# Changes to an antibody Fv against a bacterial thioredoxin family protein

The target, a bacterial thioredoxin family protein, has the sequence: MNKNKLRIELLLASPPTGKCQKLLNMVESIKDEVDRDVKLDVYFAGSSNTKTPSEGYKKAVRSKRIRIPASFVNGEKFSEKKIPKKEDFINKISQY

The starting Fv, numbered sequentially along VH and along VL, is: VH: EVQLVESGGGLVQPGGSLRLSCAASGFTISGRDMTWVRQAPGKGLEWVSVIYGKGSTYYADSVKGRFTISRHNSKNTLFLQMNSLRAEDTAVYYCARMGINPESHVWGQGTTVTVSS VL: DIQMTQSPSSLSASVGDRVTITCRASQSILQLLNWYQQKPGKAPKLLIFAASKLLTGAPSRFSGSGSGTDFTLTISSLQPEDFATYYCQQYYSTGSYTFGQGTKLEIK

Predicted complex (target, then binder):
């Protein structure tokens, strides 16, 4: 049960263009390919959000050094600024 | 409780067609990644095809254009339509759930396809 | 397609031996590699996933290692029930789950 659930959190610019849109598109593709119950939460820098972020997300953002776009897998920061390769993202997911 | 049961294997002539079925119980195949893997007599495992949860399909080069993977969600059944069969397609065909979530891996016991004059 | 090459093709060993089987990928597959055990007349069983993670319930004498192109399955002390054929399998590429040719482990 817990192993089948996956939470992905993205911190993007608003509106998401360039690298942010590329990361969003990649994560949507990953959601469609993995055999997991995926919850995708997208947060926009400088905007309030109505979702409850993970504790790991809150700790990372509190540092004020998170560079956009950023991604988190089950509350653990996975990428910032540079877009990971899709295969690296899937490799990270396989660890959970 | 989780099971996959293949059926539809048999003897068929070269150029013929056959449809394999894989009935799932203990989980629903809707939204899940499902796979066919085959094993020729005395040989190793060969991946054949996958259907992802959203419906995207992929095939090994050796079967592309001849085989079609599909599923029927209300029957909870996976299918492999095999056309233009060749002698080298002779194998035990397994259906499996073998995505990146290791705890959900399950294999059927296989169904035998023999392609021979 | 990513080619997976196992070594050796077959191996004779005695109960209690330490056994090592290797698998090489034609390109980096990160850690996206499974190991399976197959006994005659049976479907394969997953042993190791993500190159090194032991499936719950698998014997602790099995371990996996490697990243990139070179991977190893190790059985630390061979038991009678371990005589089987072992396969590595990559899941790096979308829509491609290629297997190695297999390693048959036989009793000496």
């Amino acid at each position: 049960m817990n192993k089948n659930k996956l939470r992905i959190e993205l911190l993007l610019a608003s509106p998401p263009t360039g690298k942010c849109q590329k990361l969003l598109n990649m994560v949507e593709s990953i959601k469609d390919e993995v055999d997991r119950d995926v919850k995708l939460d997208v947060y926009f820098a400088g905007s309030s959000n109505t979702k409850t972020p993970s504790e790991g997300y809150k700790k990372a953002v509190r540092s004020k050094r998170i560079r956009i776009p950023a991604s988190f897998v089950n509350g653990e920061k996975f990428s910032e600024k540079k877009i990971p390769k899709k295969e690296d993202f899937i490799n990270k997911i396989s660890q959970y | 409780e989780v099971q996959l049961v293949e059926s539809g294997g048999g003897l068929v002539q070269p150029g013929g067609s056959l449809r394999l079925s894989c009935a799932a119980s203990g989980f629903t195949i809707s939204g899940r990644d499902m796979t066919w893997v085959r094993q020729a007599p005395g040989k190793g495992l060969e991946w054949v095809s996958v259907i992802y949860g959203k419906g995207s399909t992929y095939y090994a080069d050796s079967v592309k254009g001849r085989f079609t993977i599909s599923r029927h969600n209300s029957k909870n059944t996976l299918f492999l339509q095999m056309n233009s069969l060749r002698a080298e397609d002779t194998a035990v065909y397994y259906c499996a759930r073998m995505g990146i979530n290791p705890e959900s891996h399950v294999w059927g016991q296989g169904t035998t396809v023999t392609v021979s004059s | 397609d990513i080619q997976m090459t196992q070594s050796p093709s077959s191996l004779s060993a005695s109960v209690g031996d330490r056994v090592t089987i290797t698998c090489r990928a034609s390109q980096s597959i990160l850690q996206l590699l499974n190991w399976y055990q197959q006994k005659p007349g049976k479907a394969p069983k997953l042993l190791i996933f993500a190159a090194s993670k032991l499936l719950t319930g698998a014997p602790s004498r099995f371990s996996g290692s490697g990243s990139g192109t070179d991977f190893t399955l190790t059985i630390s002390s061979l038991q009678p029930e371990d005589f089987a054929t072992y396969y590595c399998q990559q899941y790096y590429s979308t829509g491609s789950y290629t297997f190695g040719q297999g390693t048959k482990l036989e009793i000496k």

All structures and outcomes are computer predictions, and none has been measured in the lab.

## 1. VL L30K + Q31T

The VL L30K + Q31T mutant is dropped, with much weaker predicted binding than the starting design. In CDR-L1, L30 lies against E87, D88 and N91 on a target helix, and Q31 hydrogen-bonds to N91. The mutant cannot be placed reliably on the target. Lysine might seem suited to this acidic patch, but losing leucine's packing or glutamine's reach may cost more.

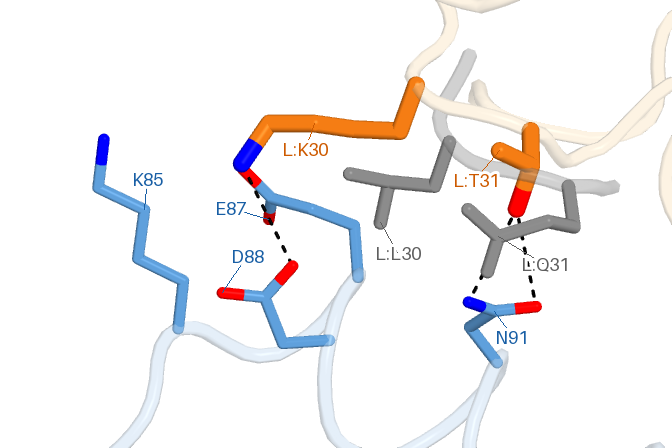
VL L30K + Q31T near target E87, D88 and N91, with old side chains in gray, new ones in orange and target residues in blue. The close-ups each come from a single predicted structure, whose polar contacts are dashed; the discussion ignores those that don't recur across predictions.

## 2. VH R32K + N101V + VL A50K

As for VH R32K + N101V + VL A50K, the binder is predicted to bind worse. Beforehand, VH R32 forms a salt bridge with target D35, VH N101 hydrogen-bonds to target N4, and VL A50 grazes target S94 and Q95. No dependable complex emerges. Valine cannot make asparagine's side-chain hydrogen bond, which is one possible cause among the three changes.

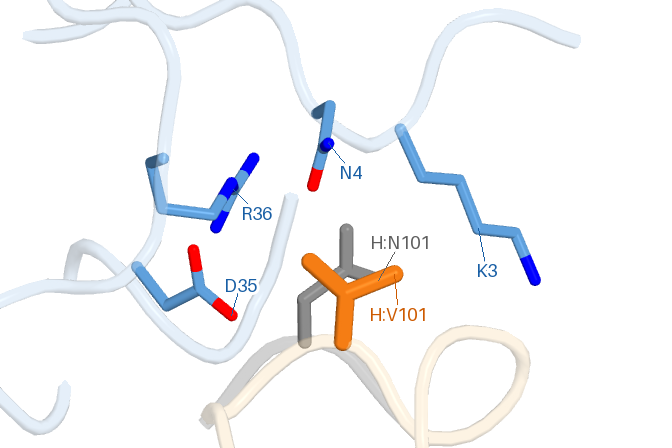
VH N101V with target K3, N4, D35 and R36.

## 3. VH E103Y + VL F49Y

The binder with VH E103Y + VL F49Y is predicted to outbind the starting design, and both changes are carried forward. In CDR-H3, Y103 rests against target K3, as the glutamate did. Framework residue VL 49 only brushes target S94 in either form. A ring may suit lysine's long aliphatic stem, but the contacts do not explain the gain: VH R32 even loses its packing with target D35, and VH I100 with target I93.

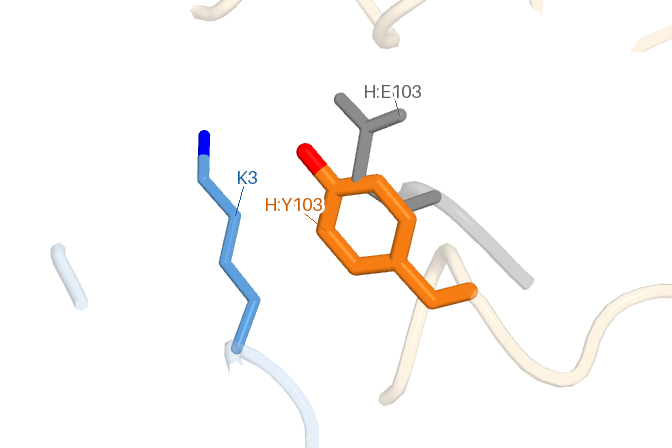
VH E103Y beside target K3.

## 4. VH G31N + I100V + VL K53L

The VH G31N + I100V + VL K53L mutant is discarded, as its computed binding is far worse. In the best design so far, VH G31 skims target D35, VH I100 sits against target V34, I90 and S94, and VL K53 lies along target Q95. The mutant has no trustworthy binding mode, so the effects of replacing a glycine, shortening a hydrophobic side chain and removing a charge cannot be separated.

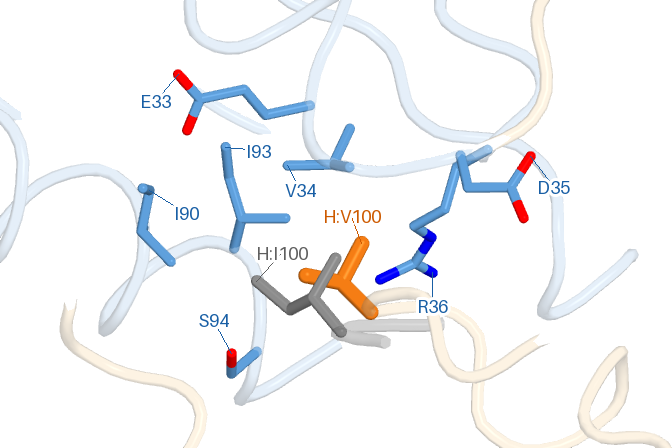
VH I100V near target V34, I90 and S94, with the mutant laid onto the earlier design's pose.

## 5. VL L32W + Y92N

With VL L32W + Y92N, predicted binding ends up much weaker. L32 in CDR-L1 fits against target I90 and N91, while Y92 in CDR-L3 covers target E87. The mutant's position is unresolved. Tryptophan may be too bulky against this helix, or asparagine too small to replace the ring.

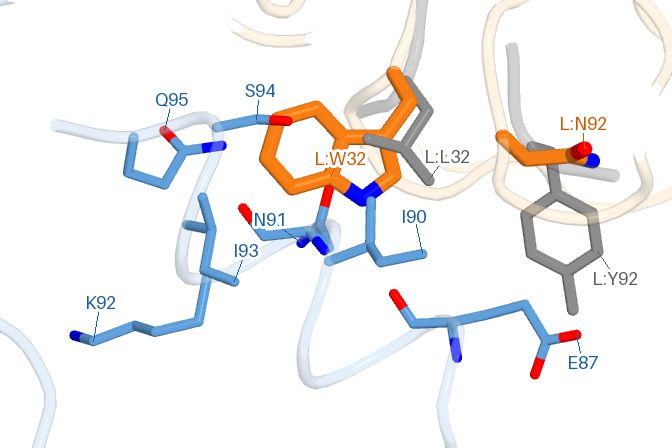
VL L32W + Y92N near target E87, I90 and N91, with the mutant laid onto the earlier design's pose.

## 6. VH D33L

The binder with VH D33L surpasses the best design so far in predicted binding, and the change is retained. The old CDR-H1 aspartate sits close to target D35, pairing two negative charges. Leucine keeps the contact without the charge, and VH G53 and K54 gain backbone hydrogen bonds to target D32. Relief of the repulsion probably lets the heavy chain settle against this acidic stretch.

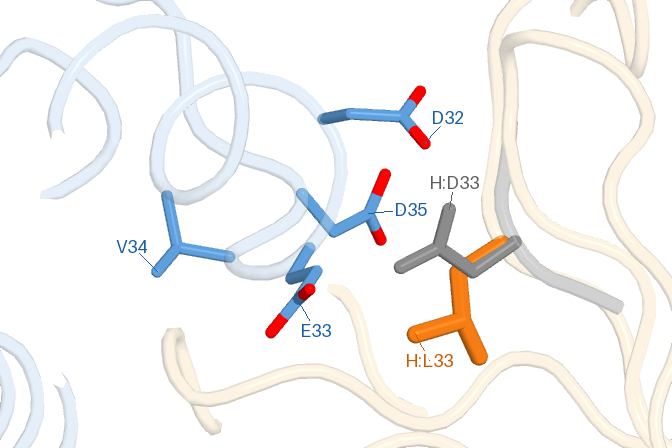
VH D33L with target D32, E33, V34 and D35.

## 7. VH K54S + I100V + H105Y

The VH K54S + I100V + H105Y mutant is a keeper, predicted to bind better, and all three changes stay. In CDR-H2, S54 preserves the backbone hydrogen bond to target D32 and adds another through its hydroxyl, while VH Y52 gains contact with D32. V100 touches target V34 as isoleucine did, and position 105 has no lasting target contact before or after. Serine is a plausible but unisolated source of the gain. Valine is tolerated here, so mutant 4 may have suffered from its other changes.

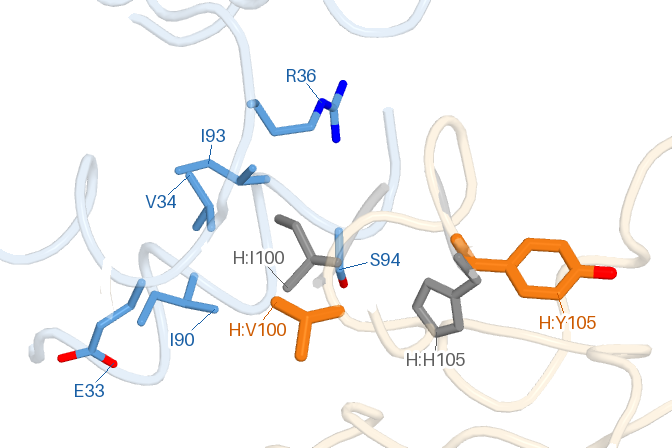
VH I100V + H105Y, with target residues including V34, R36 and I90.

## 8. VH M98I + VL L55Q

As for VH M98I + VL L55Q, the binder is expected to bind far worse and yields no reliable complex. Neither M98 in CDR-H3 nor L55 in CDR-L2 makes steady contact with the target, so contacts do not explain the loss. An indirect effect on loop shape is possible.

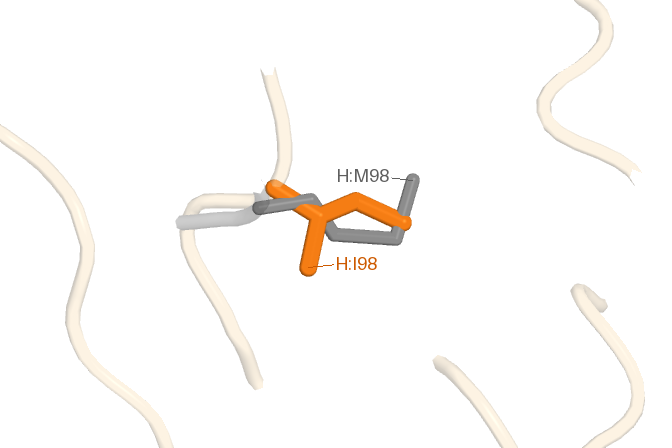
VH M98I, with the mutant laid onto the earlier design's pose and no target residue close enough to draw.

## 9. VH S104T + VL L32R + K53L

The binder with VH S104T + VL L32R + K53L falls far below the best design so far in predicted binding. VH S104 only grazes target N4, whereas VL L32 meets target I90 and N91, and VL K53 meets target Q95. The mutant's placement is uncertain. Arginine would put a charge beside hydrophobic I90, and K53L also appears in mutant 4, so both are suspects.

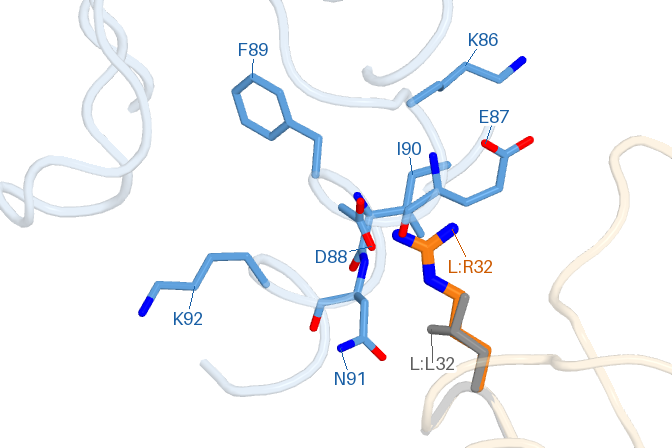
VL L32R near target I90 and N91, with the mutant laid onto the earlier design's pose.

## 10. VL L55Q

The VL L55Q mutant is rejected, with far poorer predicted binding and no credible placement on the target. This change alone is therefore enough to produce a loss like that of mutant 8. The leucine has no steady target contact, so the cause is unclear, although it may help support CDR-L2.

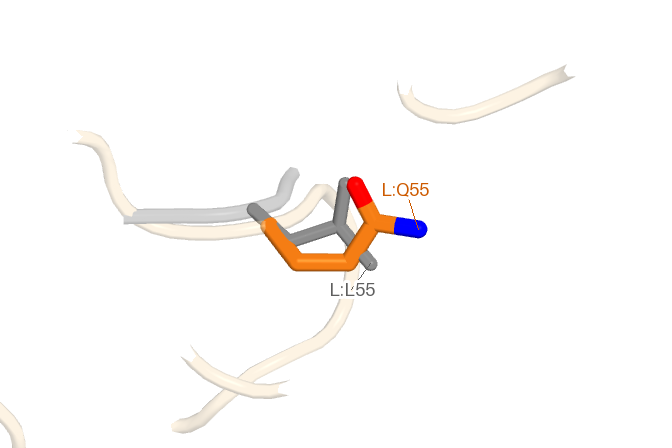
VL L55Q, with the mutant laid onto the earlier design's pose and no target residue close enough to draw.

## 11. VH Y52N + Y103W

With VH Y52N + Y103W, modelled binding becomes much worse. Y52 lies against target D32 and E33. Y103 by now nestles among target K3, N4, R36 and Y96 and hydrogen-bonds to the Y96 backbone. The mutant gives no dependable structure of the complex. Asparagine gives up one ring's broad surface, and tryptophan lacks the other's hydroxyl, so either could be responsible.

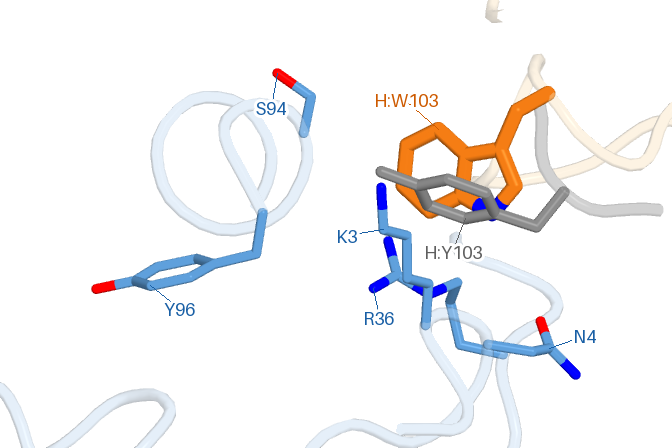
VH Y103W near target K3, N4, R36 and Y96, with the mutant laid onto the earlier design's pose.

## 12. VH S56N + VL L55Q

The binder with VH S56N + VL L55Q is predicted to outbind the best design so far, and both changes are carried forward. In CDR-H2, N56 just reaches target D32, where serine had no steady contact. VL Q55 makes no lasting contact, but nearby VL K53 gains a hydrogen bond to the backbone of target Q95. Adding S56N is all that separates this from mutant 10, so the effect of L55Q appears to depend on context. These modest contacts do not fully explain the reversal.

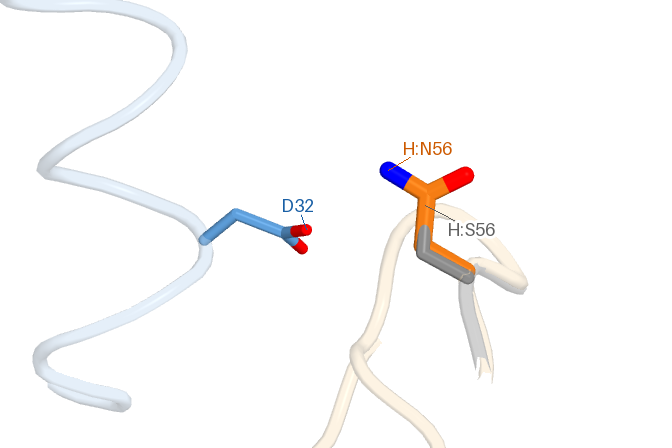
VH S56N beside target D32.

## 13. VH L33R

The VH L33R mutant is dropped, as it is predicted to bind far worse. Like leucine, arginine touches target D35 and makes a backbone hydrogen bond to it. It also bonds to the backbone of target D32 and V34, but forms no salt bridge. The binder shifts, and VH G53 and S54 lose their backbone bonds to target D32, while VH N101 loses its bond to target N4. Accommodating the long side chain seems to disrupt more than it adds.

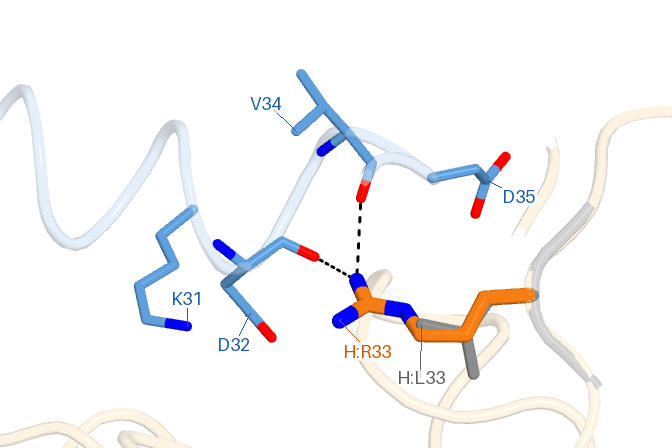
VH L33R near target D32, V34 and D35, with the old binder laid onto the new pose.

## 14. VH V100I + Y103E + VL K53R

As for VH V100I + Y103E + VL K53R, predicted binding ends up far weaker. VH I100 keeps the contact with target V34. VH E103, however, merely brushes target K3, giving up tyrosine's contacts with target N4, R36 and Y96. VL R53 loses lysine's packing and hydrogen bond with target Q95. The losses at these last two positions probably matter most.

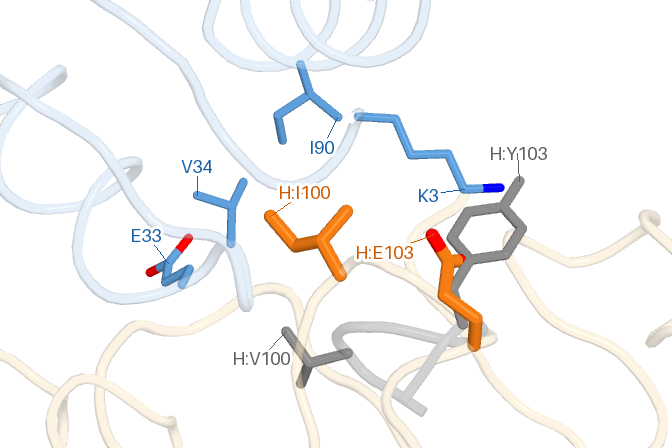
VH Y103E + V100I near target K3, V34 and I90, with the old binder laid onto the new pose.

## 15. VH Y103R + VL Y92W

The binder with VH Y103R + VL Y92W badly underperforms the best design so far in the predictions, and its position is unresolved. Arginine replaces the ring beside target K3 and R36, where a further positive charge could be repelled. Tryptophan enlarges the ring that lies on target E87 and may also contribute.

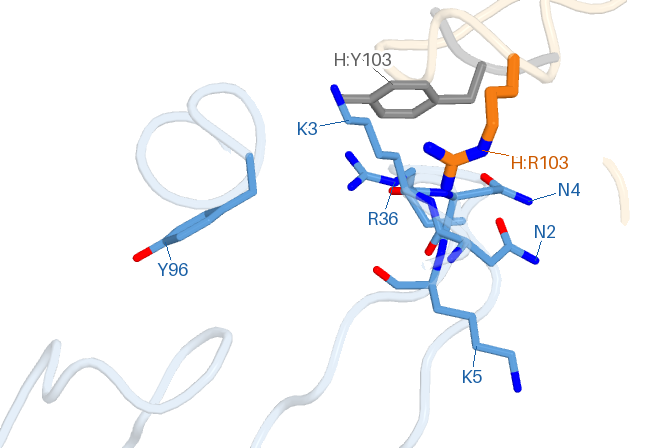
VH Y103R near target K3, N4, R36 and Y96, with the mutant laid onto the earlier design's pose.

## 16. VH L33Q + VL Y49E

The VH L33Q + VL Y49E mutant is set aside, with much weaker computed binding and no reliable complex. Glutamine makes the side chain against target D35 polar, while glutamate replaces a framework ring that grazes target S94. A preference for leucine at VH 33 would fit, but the new framework charge could equally be the cause.

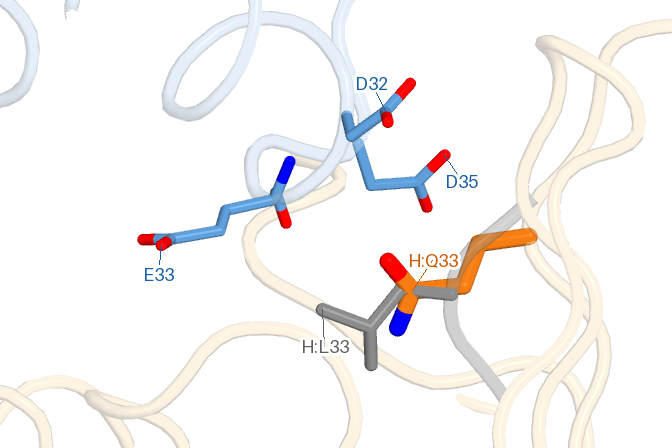
VH L33Q with target D32, E33 and D35.

## 17. VH L33F + R97L

With VH L33F + R97L, the binder is expected to bind much worse and cannot be positioned with confidence. Both original residues engage target D35, L33 through packing and its backbone, and R97 through a salt bridge from CDR-H3. Leucine at 97 cannot pair with that charge, and phenylalanine at 33 may crowd the site.

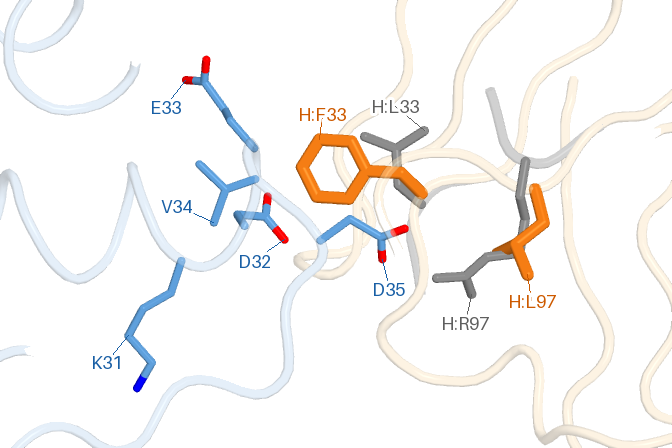
VH L33F + R97L near target D32, E33 and D35, with the mutant laid onto the earlier design's pose.

## 18. VH N101G

The binder with VH N101G trails the best design so far by a wide margin in predicted binding. Asparagine hydrogen-bonds to target N4 and the D35 backbone and lies against D35 and R36, whereas glycine holds no steady contact. VL K53 also loses its bond to target Q95. A salt bridge from VH R32 to target D35 and added VH V100 contacts with target I90 and S94 do not compensate, suggesting that asparagine anchors CDR-H3.

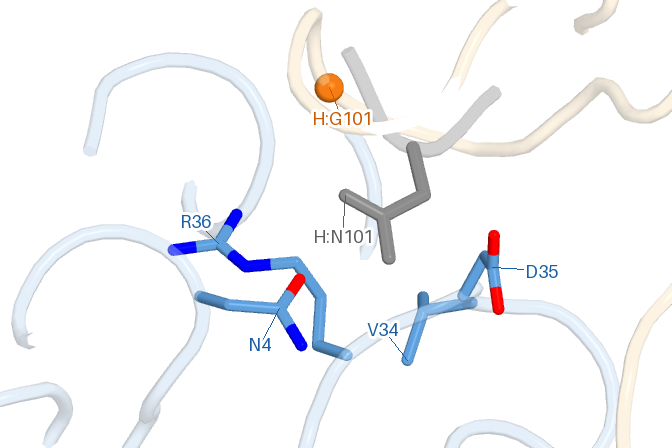
VH N101G with target N4, V34, D35 and R36.

## What the target wants from a binder

Mutant 12 is the best design overall, with a confidently modelled interface and far better predicted binding than the start. It carries VH D33L + K54S + S56N + I100V + E103Y + H105Y and VL F49Y + L55Q.

Its sequence is: VH: EVQLVESGGGLVQPGGSLRLSCAASGFTISGRLMTWVRQAPGKGLEWVSVIYGSGNTYYADSVKGRFTISRHNSKNTLFLQMNSLRAEDTAVYYCARMGVNPYSYVWGQGTTVTVSS VL: DIQMTQSPSSLSASVGDRVTITCRASQSILQLLNWYQQKPGKAPKLLIYAASKLQTGAPSRFSGSGSGTDFTLTISSLQPEDFATYYCQQYYSTGSYTFGQGTKLEIK

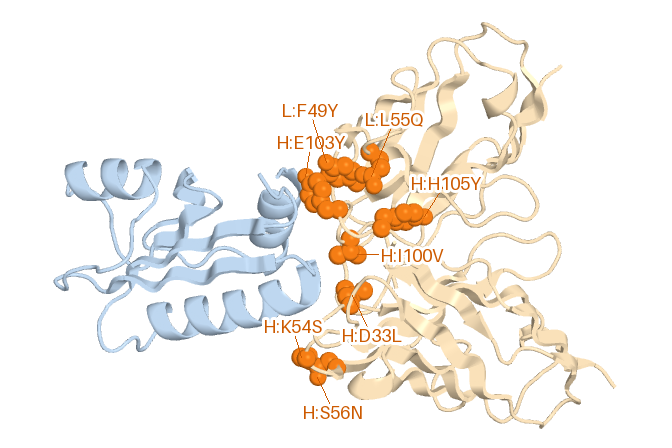
The final complex, with the target in pale blue, the binder in pale orange and side chains that differ from the start as orange spheres.

Along the target's acidic D32 to D35 stretch, the predictions favor uncharged leucine at VH 33, a ring at VH 52, a small hydrogen-bonding residue at VH 54 and a branched hydrophobic residue at VH 100, with VH R97 supplying the salt bridge. Around target K3, N4, R36 and Y96, they favor the amide of VH N101 and the ring and hydroxyl of VH Y103.

On the target helix from K86 to Q95, the favored design keeps leucines at VL 30 and 32, a ring at VL 92, and hydrogen bonds from VL Q31 to N91, VL K53 to Q95, and VL T94 to K86 and neighboring-helix E33. Only VH 33 and 101 among these positions are tested singly, so the other preferences are less certain.

The predictions argue against aspartate or arginine at VH 33, removing the VH 101 side chain, and VL L55Q without VH S56N. More tentatively, they disfavor charged residues at VH 103 and bulky or charged ones at VL 32. Opposite charge alone is a poor guide here, and close fit that preserves the hydrogen bonds appears to count for more.